A protein surface made of strands and loops poses a mixed chemical problem. Its nonpolar side chains need cover, its exposed backbone needs hydrogen-bond partners to replace any displaced water, and its charges lie close to both. The surface in this case belonged to an RND transporter from Bordetella, possibly a single domain of it, and the binder was a nanobody. All structures were modeled, and the effects on binding are estimates that no experiment has tested.

The target had this sequence: MGFSRKLGSTFAMTTAMAVVSLATPMAFAQQASASGEVRRIDPAAGTVTIKHDAIAALDLPAMTLVYQAEPKLLADIKAGDKVSFTATRKDGRYIVTAISK

The nanobody began as follows: EVQLVESGGGLVQAGGSLRLFCAASGFTLGNKASAWLRQAPGKRREWVALIEDDGRTSYADSVKDRFTISRDNAKNTVSLQMNSLKPEDTAIYFCARLDSDNRMLWGQGTQVTVSS

Folding the sequences together gives this model.
């Protein structure tokens, strides 16, 4: 389960292939559900900072991390809210794909 | 491409110590969160140690009190001091660090083998 590689911006767009062995191809969006507390929201940047429990499927310990999110997902979310969310990892960045209080 | 490079791995007898280093090539990462993870043969990769941007540290229970994560911002490195090593610590150790755009960068890993 290793990732990734390696790269400049153009390279990041194109290569997933070299993940040879372990099977380990390809563009694969792993999603995981988790719980946490919102620490900061920046709708203009499309980010939300969450202090969350460990998320083993994403190789994340319990920590505070900045996630990308479409601004519409954040409309009713504010700092201090306890949330449940779904996230994925793409190109080294972490993206919230669903979030609710 | 920017990559993290781990060093300091190797073969050591049980009870011994090793110090791993993780350096970024090409630029300074600052006080962003950094972690060490490991993957033993046949096992899922597991988190080992974390140092957050404010300097707080945390450790997996299996290594607590034996391993210490440290950050040297002047040298742009993160290290893992591993004391009282056990055969169960045998694994490939990976460094992970956030960059300034909150992208998690990963190293290729360094092998640590602890013989009994």
């Amino acid at each position: 389960m290793g990732f990734s590689r390696k790269l400049g911006s153009t390279f990041a767009m194109t290569t997933a292939m070299a993940v040879v062995s372990l099977a380990t191809p390809m563009a694969f969006a792993q999603q995981a559900s988790a719980s946490g507390e919102v620490r900061r929201i920046d709708p203009a940047a499309g980010t939300v900072t969450i202090k969350h429990d460990a998320i083993a499927a994403l190789d994340l310990p319990a920590m505070t991390l900045v996630y990308q999110a479409e601004p519409k997902l954040l409309a009713d979310i504010k700092a201090g809210d306890k949330v449940s969310f779904t996230a994925t990892r793409k190109d080294g960045r972490y993206i919230v794909t669903a979030i609710s209080k | 491409e920017v990559q993290l490079v781990e060093s300091g791995g190797g073969l050591v007898q049980a009870g011994g110590s090793l110090r791993l280093f993780c350096a970024a090539s090409g630029f300074t990462l600052g006080n962003k969160a950094s972690a060490w993870l490991r993957q033993a043969p046949g096992k899922r990769r597991e988190w080992v140690a974390l140092i957050e941007d404010d300097g707080r540290t945390s450790y997996a229970d299996s290594v607590k009190d034996r391993f210490t994560i440290s950050r040297d911002n002047a040298k742009n490195t993160v290290s893992l001091q591993m004391n009282s090593l056990k055969p169960e610590d045998t694994a490939i150790y990976f460094c992970a660090r956030l960059d300034s755009d909150n992208r998690m960068l990963w190293g290729q890993g360094t092998q640590v083998t602890v013989s009994s």

Residues are numbered sequentially along each chain, without an antibody numbering scheme. In the starting model, the binder's framework residues L37 and W106 lay against target D59, and its R45 formed a salt bridge with the same aspartate. Binder W47 covered target P61, while CDR2 met the stretch from P61 to T64. CDR3 reached target L65 and V66 and ran along D91 to Y94. Each mutant was compared with the parent sequence, meaning the best design up to that point.

Once D99Y was made, the binder was predicted to grip the target more loosely than the parent sequence did. Binder D99, in CDR3, had no steady contact with the target, and the tyrosine mutant could not be placed reliably. The contacts did not explain the loss, although the aspartate may have helped to shape its own loop.

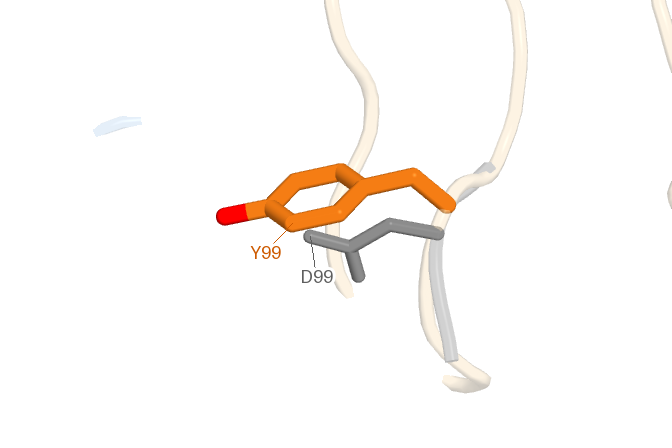
The D99Y edit is shown with no target residue close enough to draw; in the close-ups, old side chains are gray, new ones orange and target residues blue. In every panel, a dashed line is a polar contact in that particular model; the discussion ignores those that don't recur across predictions.

For D101G with M104F, both in CDR3, the computed consequence was much worse binding. Binder D101 had only grazed target R93, but M104 had paired its backbone with target G92 and rested against Y94. The mutant had no dependable binding arrangement. A rigid ring at 104 or a more flexible backbone at 101 could have disturbed that pairing.

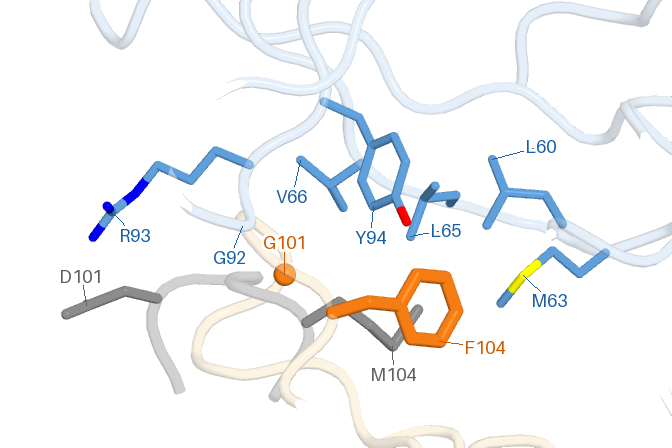
D101G and M104F are laid onto the parent's pose, with target residues including G92, R93 and Y94.

Swapped into the parent sequence, D101E and N102L left predicted binding about the same. The longer glutamate formed a salt bridge with target R93, which the aspartate had hardly reached, and a backbone hydrogen bond also linked the two residues. Binder position 102 left target V66 for T47 and Q68, and the nanobody sat in a different pose. The new contacts brought no net gain, and neither edit was kept.

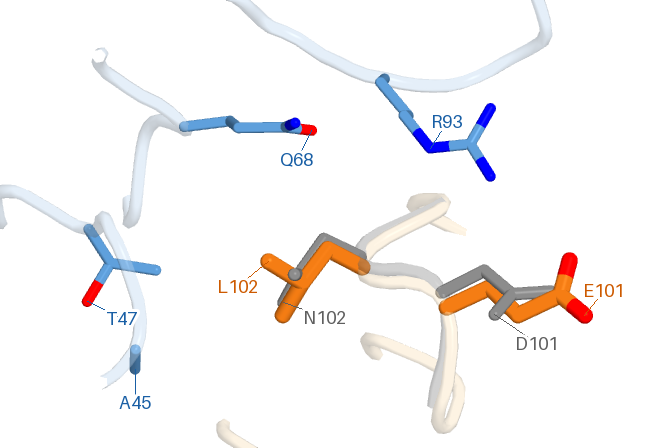
D101E and N102L are shown near target T47, Q68 and R93, with the old binder laid onto the new pose.

With L50V and E52G in CDR2, affinity was expected to fall sharply. Binder L50 had covered target P61 and M63, and E52 had hydrogen-bonded to the backbone of T64. Valine has a shorter nonpolar reach, and glycine has no side chain to accept a hydrogen bond. Either loss might explain why the model found no convincing pose.

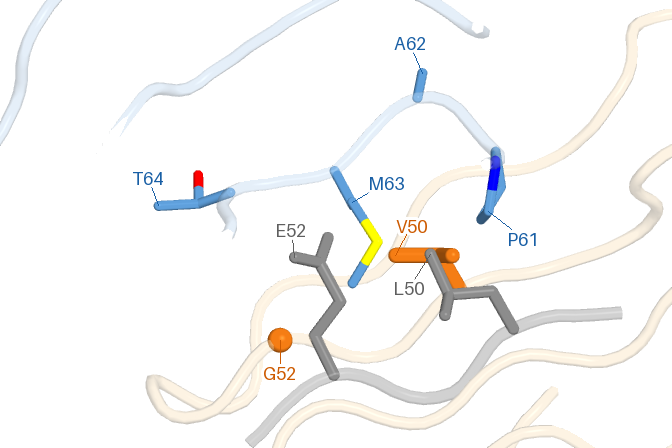
L50V and E52G are shown beside target P61, A62, M63 and T64.

Once E52H and N102Q were introduced, the modeled grip loosened. Histidine replaced the carboxylate that had met the target's T64 backbone, and glutamine lengthened the CDR3 amide that had lain on target V66. Both remained polar, but their hydrogen-bonding groups would sit differently. The mutant's placement was uncertain, and the effects of the two edits could not be separated.

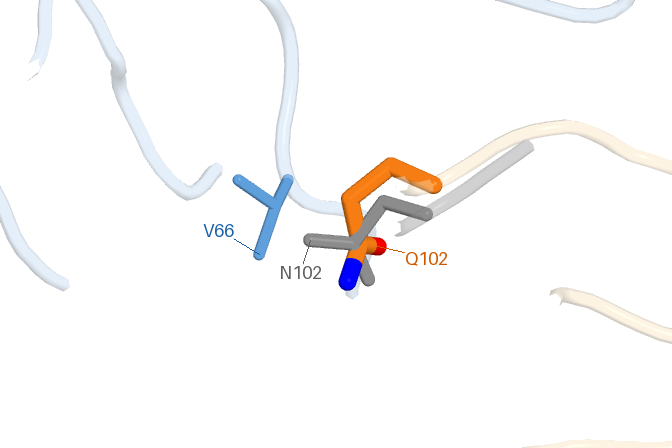
N102Q is shown next to target V66.

The predicted consequence of L50F was worse binding. The binder's leucine had fitted against target P61 and M63, whereas the phenylalanine lay against T49 and T64 in a different pose. This suggested that the original patch could not readily take a broad, flat ring, even though the side chain remained hydrophobic.

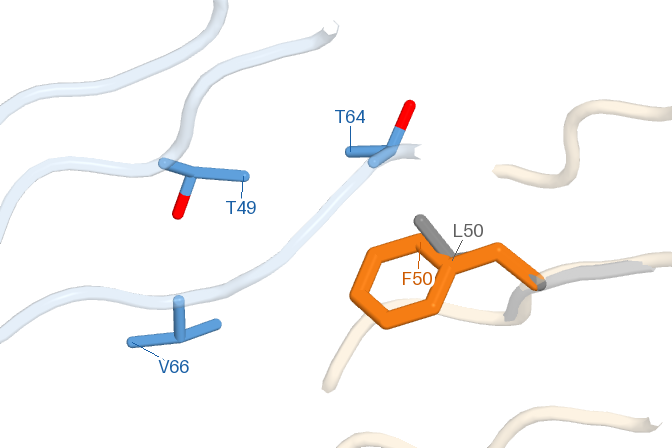
L50F is shown with target T49, T64 and V66, the old binder being laid onto the new pose.

Introduced into CDR2, T57I boosted computed binding. Neither threonine nor isoleucine touched the target steadily, so direct contacts did not account for the gain. The pose shifted, however, and binder E52 now lay against target M63 while keeping its hydrogen bond to T64. Replacing a hydroxyl with hydrocarbon may have adjusted how the loop was presented. T57I became part of the parent sequence.

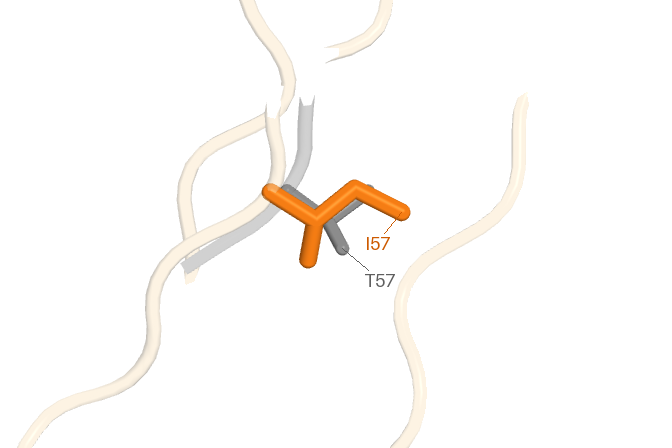
T57I is shown with no target residue near enough to be drawn.

With E52R and L98F, affinity was predicted to decrease greatly. Reversing the charge at binder position 52 removed its contacts with target M63 and the T64 backbone, and the arginine only brushed A62. In CDR3, the leucine at 98 had touched target L65, while phenylalanine reached M63 and Y94 as well. The wider nonpolar contact may have failed to repay the lost hydrogen bond, or may itself have crowded the site.

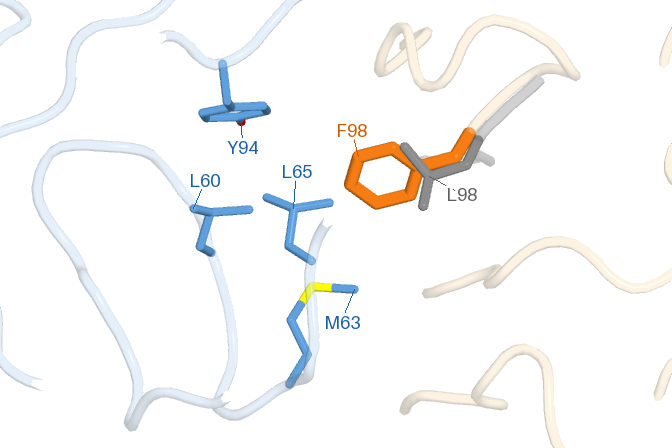
L98F is shown among target L60, M63, L65 and Y94.

Once L50I and E52P were in place, the binder was expected to hold the target far more loosely, and it had no well-defined pose. Isoleucine moved the branch point of the side chain that had covered target P61 and M63. Proline restricted the CDR2 backbone and could not reproduce the glutamate's hydrogen bond to target T64. Either change could have been responsible.

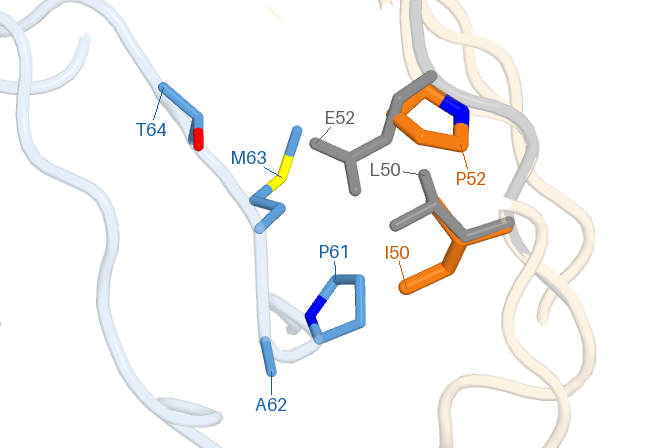
L50I and E52P are laid onto the parent's pose beside target P61 to T64.

For L50F combined with R103Y, modeled binding worsened greatly. Binder R103, in CDR3, had lain along target G92 and R93, placing two positive charges close together. Tyrosine removed that charge but added a stiff ring, and the mutant could not be docked with confidence. Because L50F had already been unfavorable alone, the tyrosine's share of the loss was unclear.

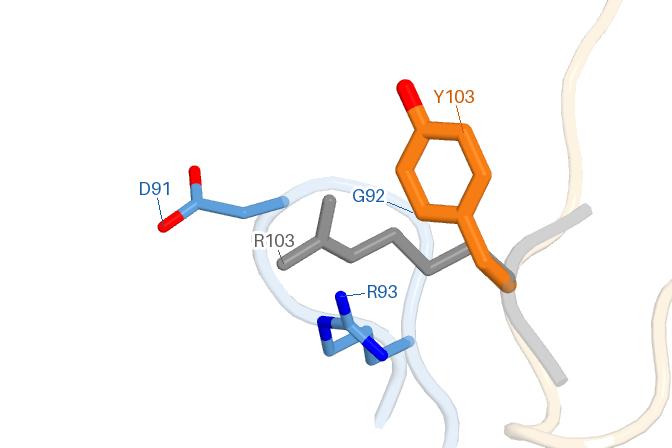
R103Y is shown beside target D91, G92 and R93.

Swapped in by itself, M104V severely impaired predicted binding and left no reliable model of the complex. The binder's methionine had contacted target Y94 with its side chain and G92 through its backbone. Valine can make the same backbone hydrogen bond in principle, but it is shorter and branches close to the main chain. The pairing therefore seemed to depend on a well-fitted side chain.

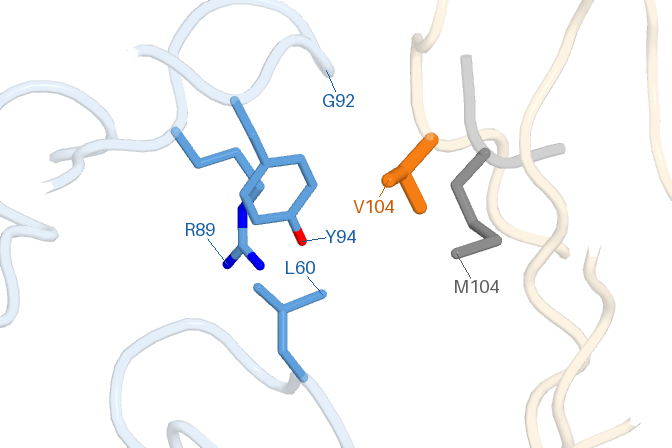
M104V is shown with target L60, R89, G92 and Y94.

In the case of L50M, affinity was expected to drop steeply. Methionine resembles leucine in size and hydrophobicity, yet the mutant had no clear seat on the target. Together with the phenylalanine result, this suggested that target P61 and M63 selected for leucine's compact, forked shape.

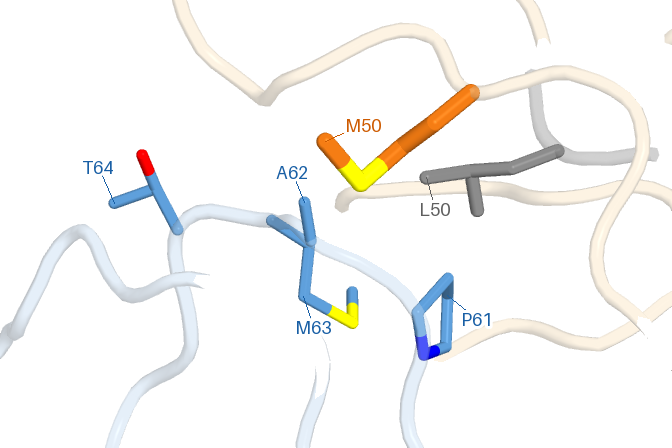
L50M is shown next to target P61, A62, M63 and T64.

Once S100P and D101S were made in CDR3, the predicted grip tightened. Binder position 100 had no steady target contact before or after. At 101, the aspartate's glancing contact with target R93 gave way to hydrogen bonding through both the serine's backbone and its side chain. The small hydroxyl may have allowed a closer approach, and proline may have stiffened the loop, but neither was tested alone. Both edits entered the parent sequence.

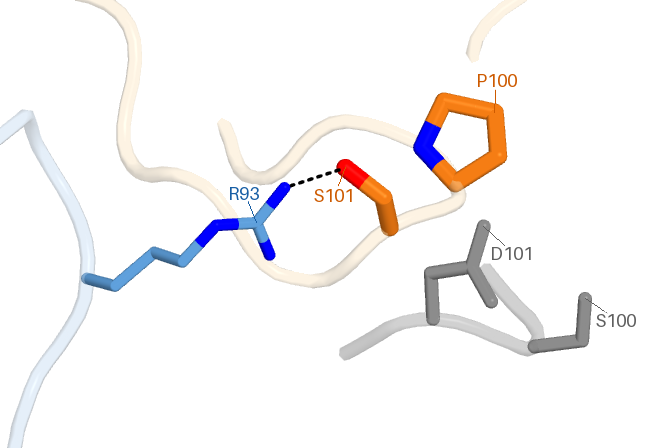
S100P and D101S are shown with target R93.

The computed result of S101Q with M104Y was much poorer binding, with no trustworthy pose. Glutamine put a longer side chain where the binder's serine had hydrogen-bonded to target R93. Tyrosine put a bulky ring where methionine had met target G92 and Y94. The outcome echoed the earlier mutant with an aromatic residue at 104, although both carried a second edit.

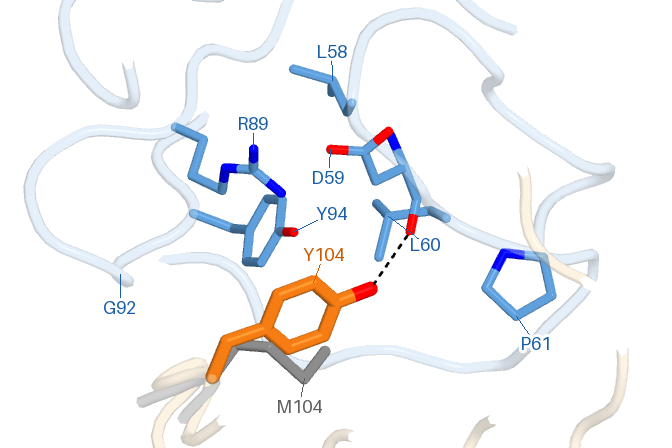
M104Y is shown among target residues including L60, R89, G92 and Y94.

Placed in the parent sequence, N102S and R103L weakened modeled binding greatly. Serine shortened the binder side chain that had touched target V66. In this parent, R103 hydrogen-bonded to the backbone of target D91 and lay along G92 and R93, and leucine lacked both its reach and its polar tip. The mutant's position was unresolved, so removing the positive charge near R93 was evidently not enough.

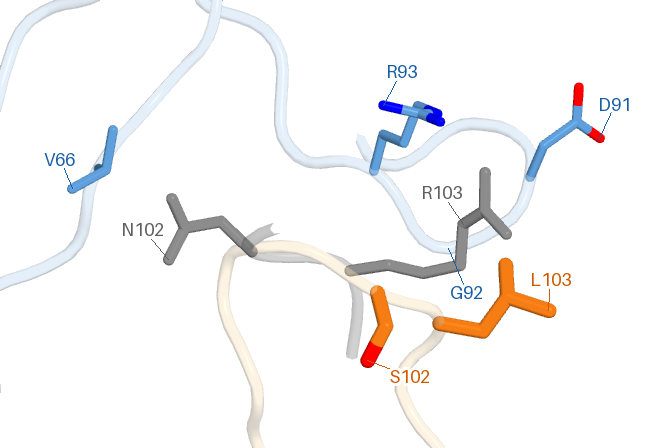
N102S and R103L are shown with target V66, D91, G92 and R93.

With K32R and R103K, affinity was predicted to increase. Binder position 32, in CDR1, made no steady target contact with either side chain. Lysine at 103 stayed against target G92 and R93 but lost the hydrogen bond to D91, and it no longer showed the close approach of like charges with R93. Easing that repulsion may have outweighed the lost bond, though an indirect contribution from K32R could not be excluded. Both edits were carried forward.

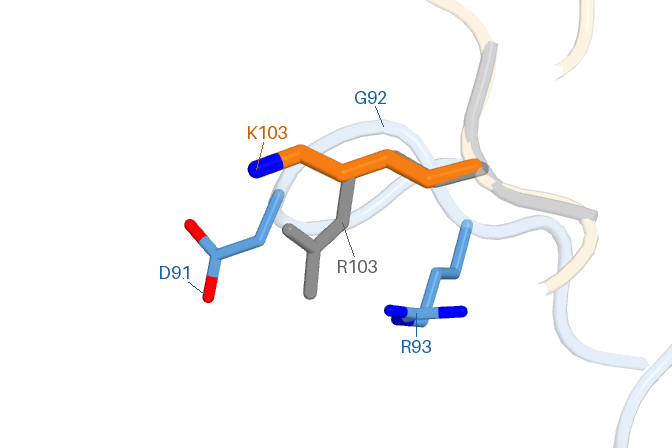
R103K is shown beside target D91, G92 and R93.

Once S101W and K103T were made, the expected grip became far weaker, and no pose could be assigned with confidence. Tryptophan replaced the small binder hydroxyl at target R93 with a large ring system. Threonine removed the long chain that had run along target G92 and R93. Crowding at one position and lost contact at the other were both plausible causes.

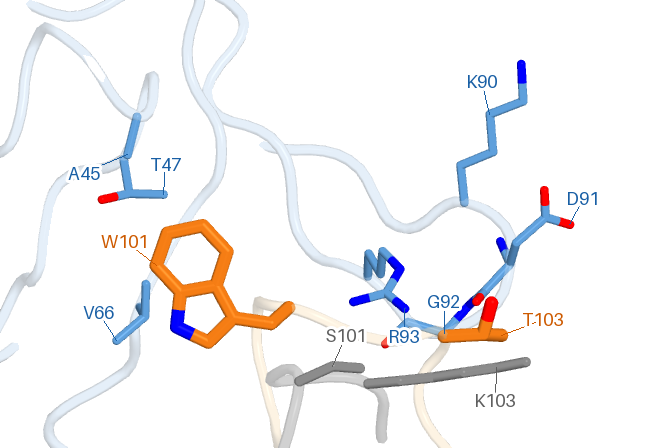
S101W and K103T are laid onto the parent's pose, with target residues including V66, D91, G92 and R93.

For M104T, the prediction was a large loss of binding, without a credible docked arrangement. Threonine is short and branches near the backbone as valine does, and it adds a hydroxyl where the binder's methionine had lain on target Y94. The similar outcomes suggested that a long, flexible side chain was needed to support the backbone pairing with target G92.

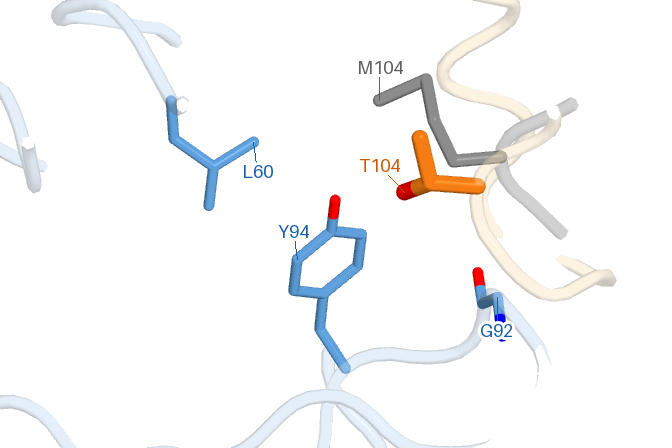
M104T is laid onto the parent's pose near target L60, G92 and Y94.

The best design overall carried K32R, T57I, S100P, D101S and R103K. It was predicted to bind far better than the starting nanobody, and its interface was modeled with confidence.

Its sequence was: EVQLVESGGGLVQAGGSLRLFCAASGFTLGNRASAWLRQAPGKRREWVALIEDDGRISYADSVKDRFTISRDNAKNTVSLQMNSLKPEDTAIYFCARLDPSNKMLWGQGTQVTVSS

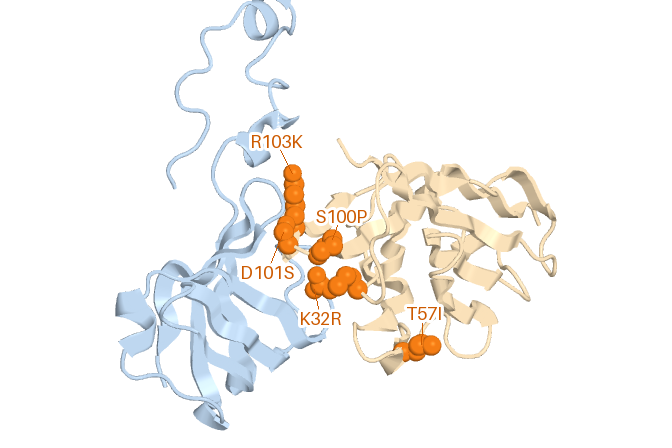
The whole final complex is shown with the target in pale blue, the binder in pale orange and the side chains that differ from the start as orange spheres.

The predictions favored a binder that preserved close nonpolar fit alongside hydrogen bonds to the target's backbone. The clearest preferences were for leucine at binder position 50, over target P61 and M63, and methionine at 104, against Y94 and paired with G92. Glutamate at 52 also appeared suited to the target's T64 backbone, although it was never changed alone. The best design retained L98 on target L65 and N102 on V66. Its framework contacts, with L37, R45 and W106 around target D59 and W47 on P61, persisted but were never varied.

Near target R93, the models favored a small hydrogen-bonding residue at binder position 101 and a long, slender lysine at 103, each gained alongside a second edit. Isoleucine at 57 helped without steady target contact, and proline at 100 and arginine at 32 may have acted indirectly too. Like charges remained close between binder R45 and target R89, and between binder R56 and target K51, at an unknown cost. The predictions argued against short, branched side chains at 104, against reshaping L50 and against tyrosine at 99. Less directly, they discouraged aromatic rings at 104 and giving up the acid at 52 or the long basic side chain at 103.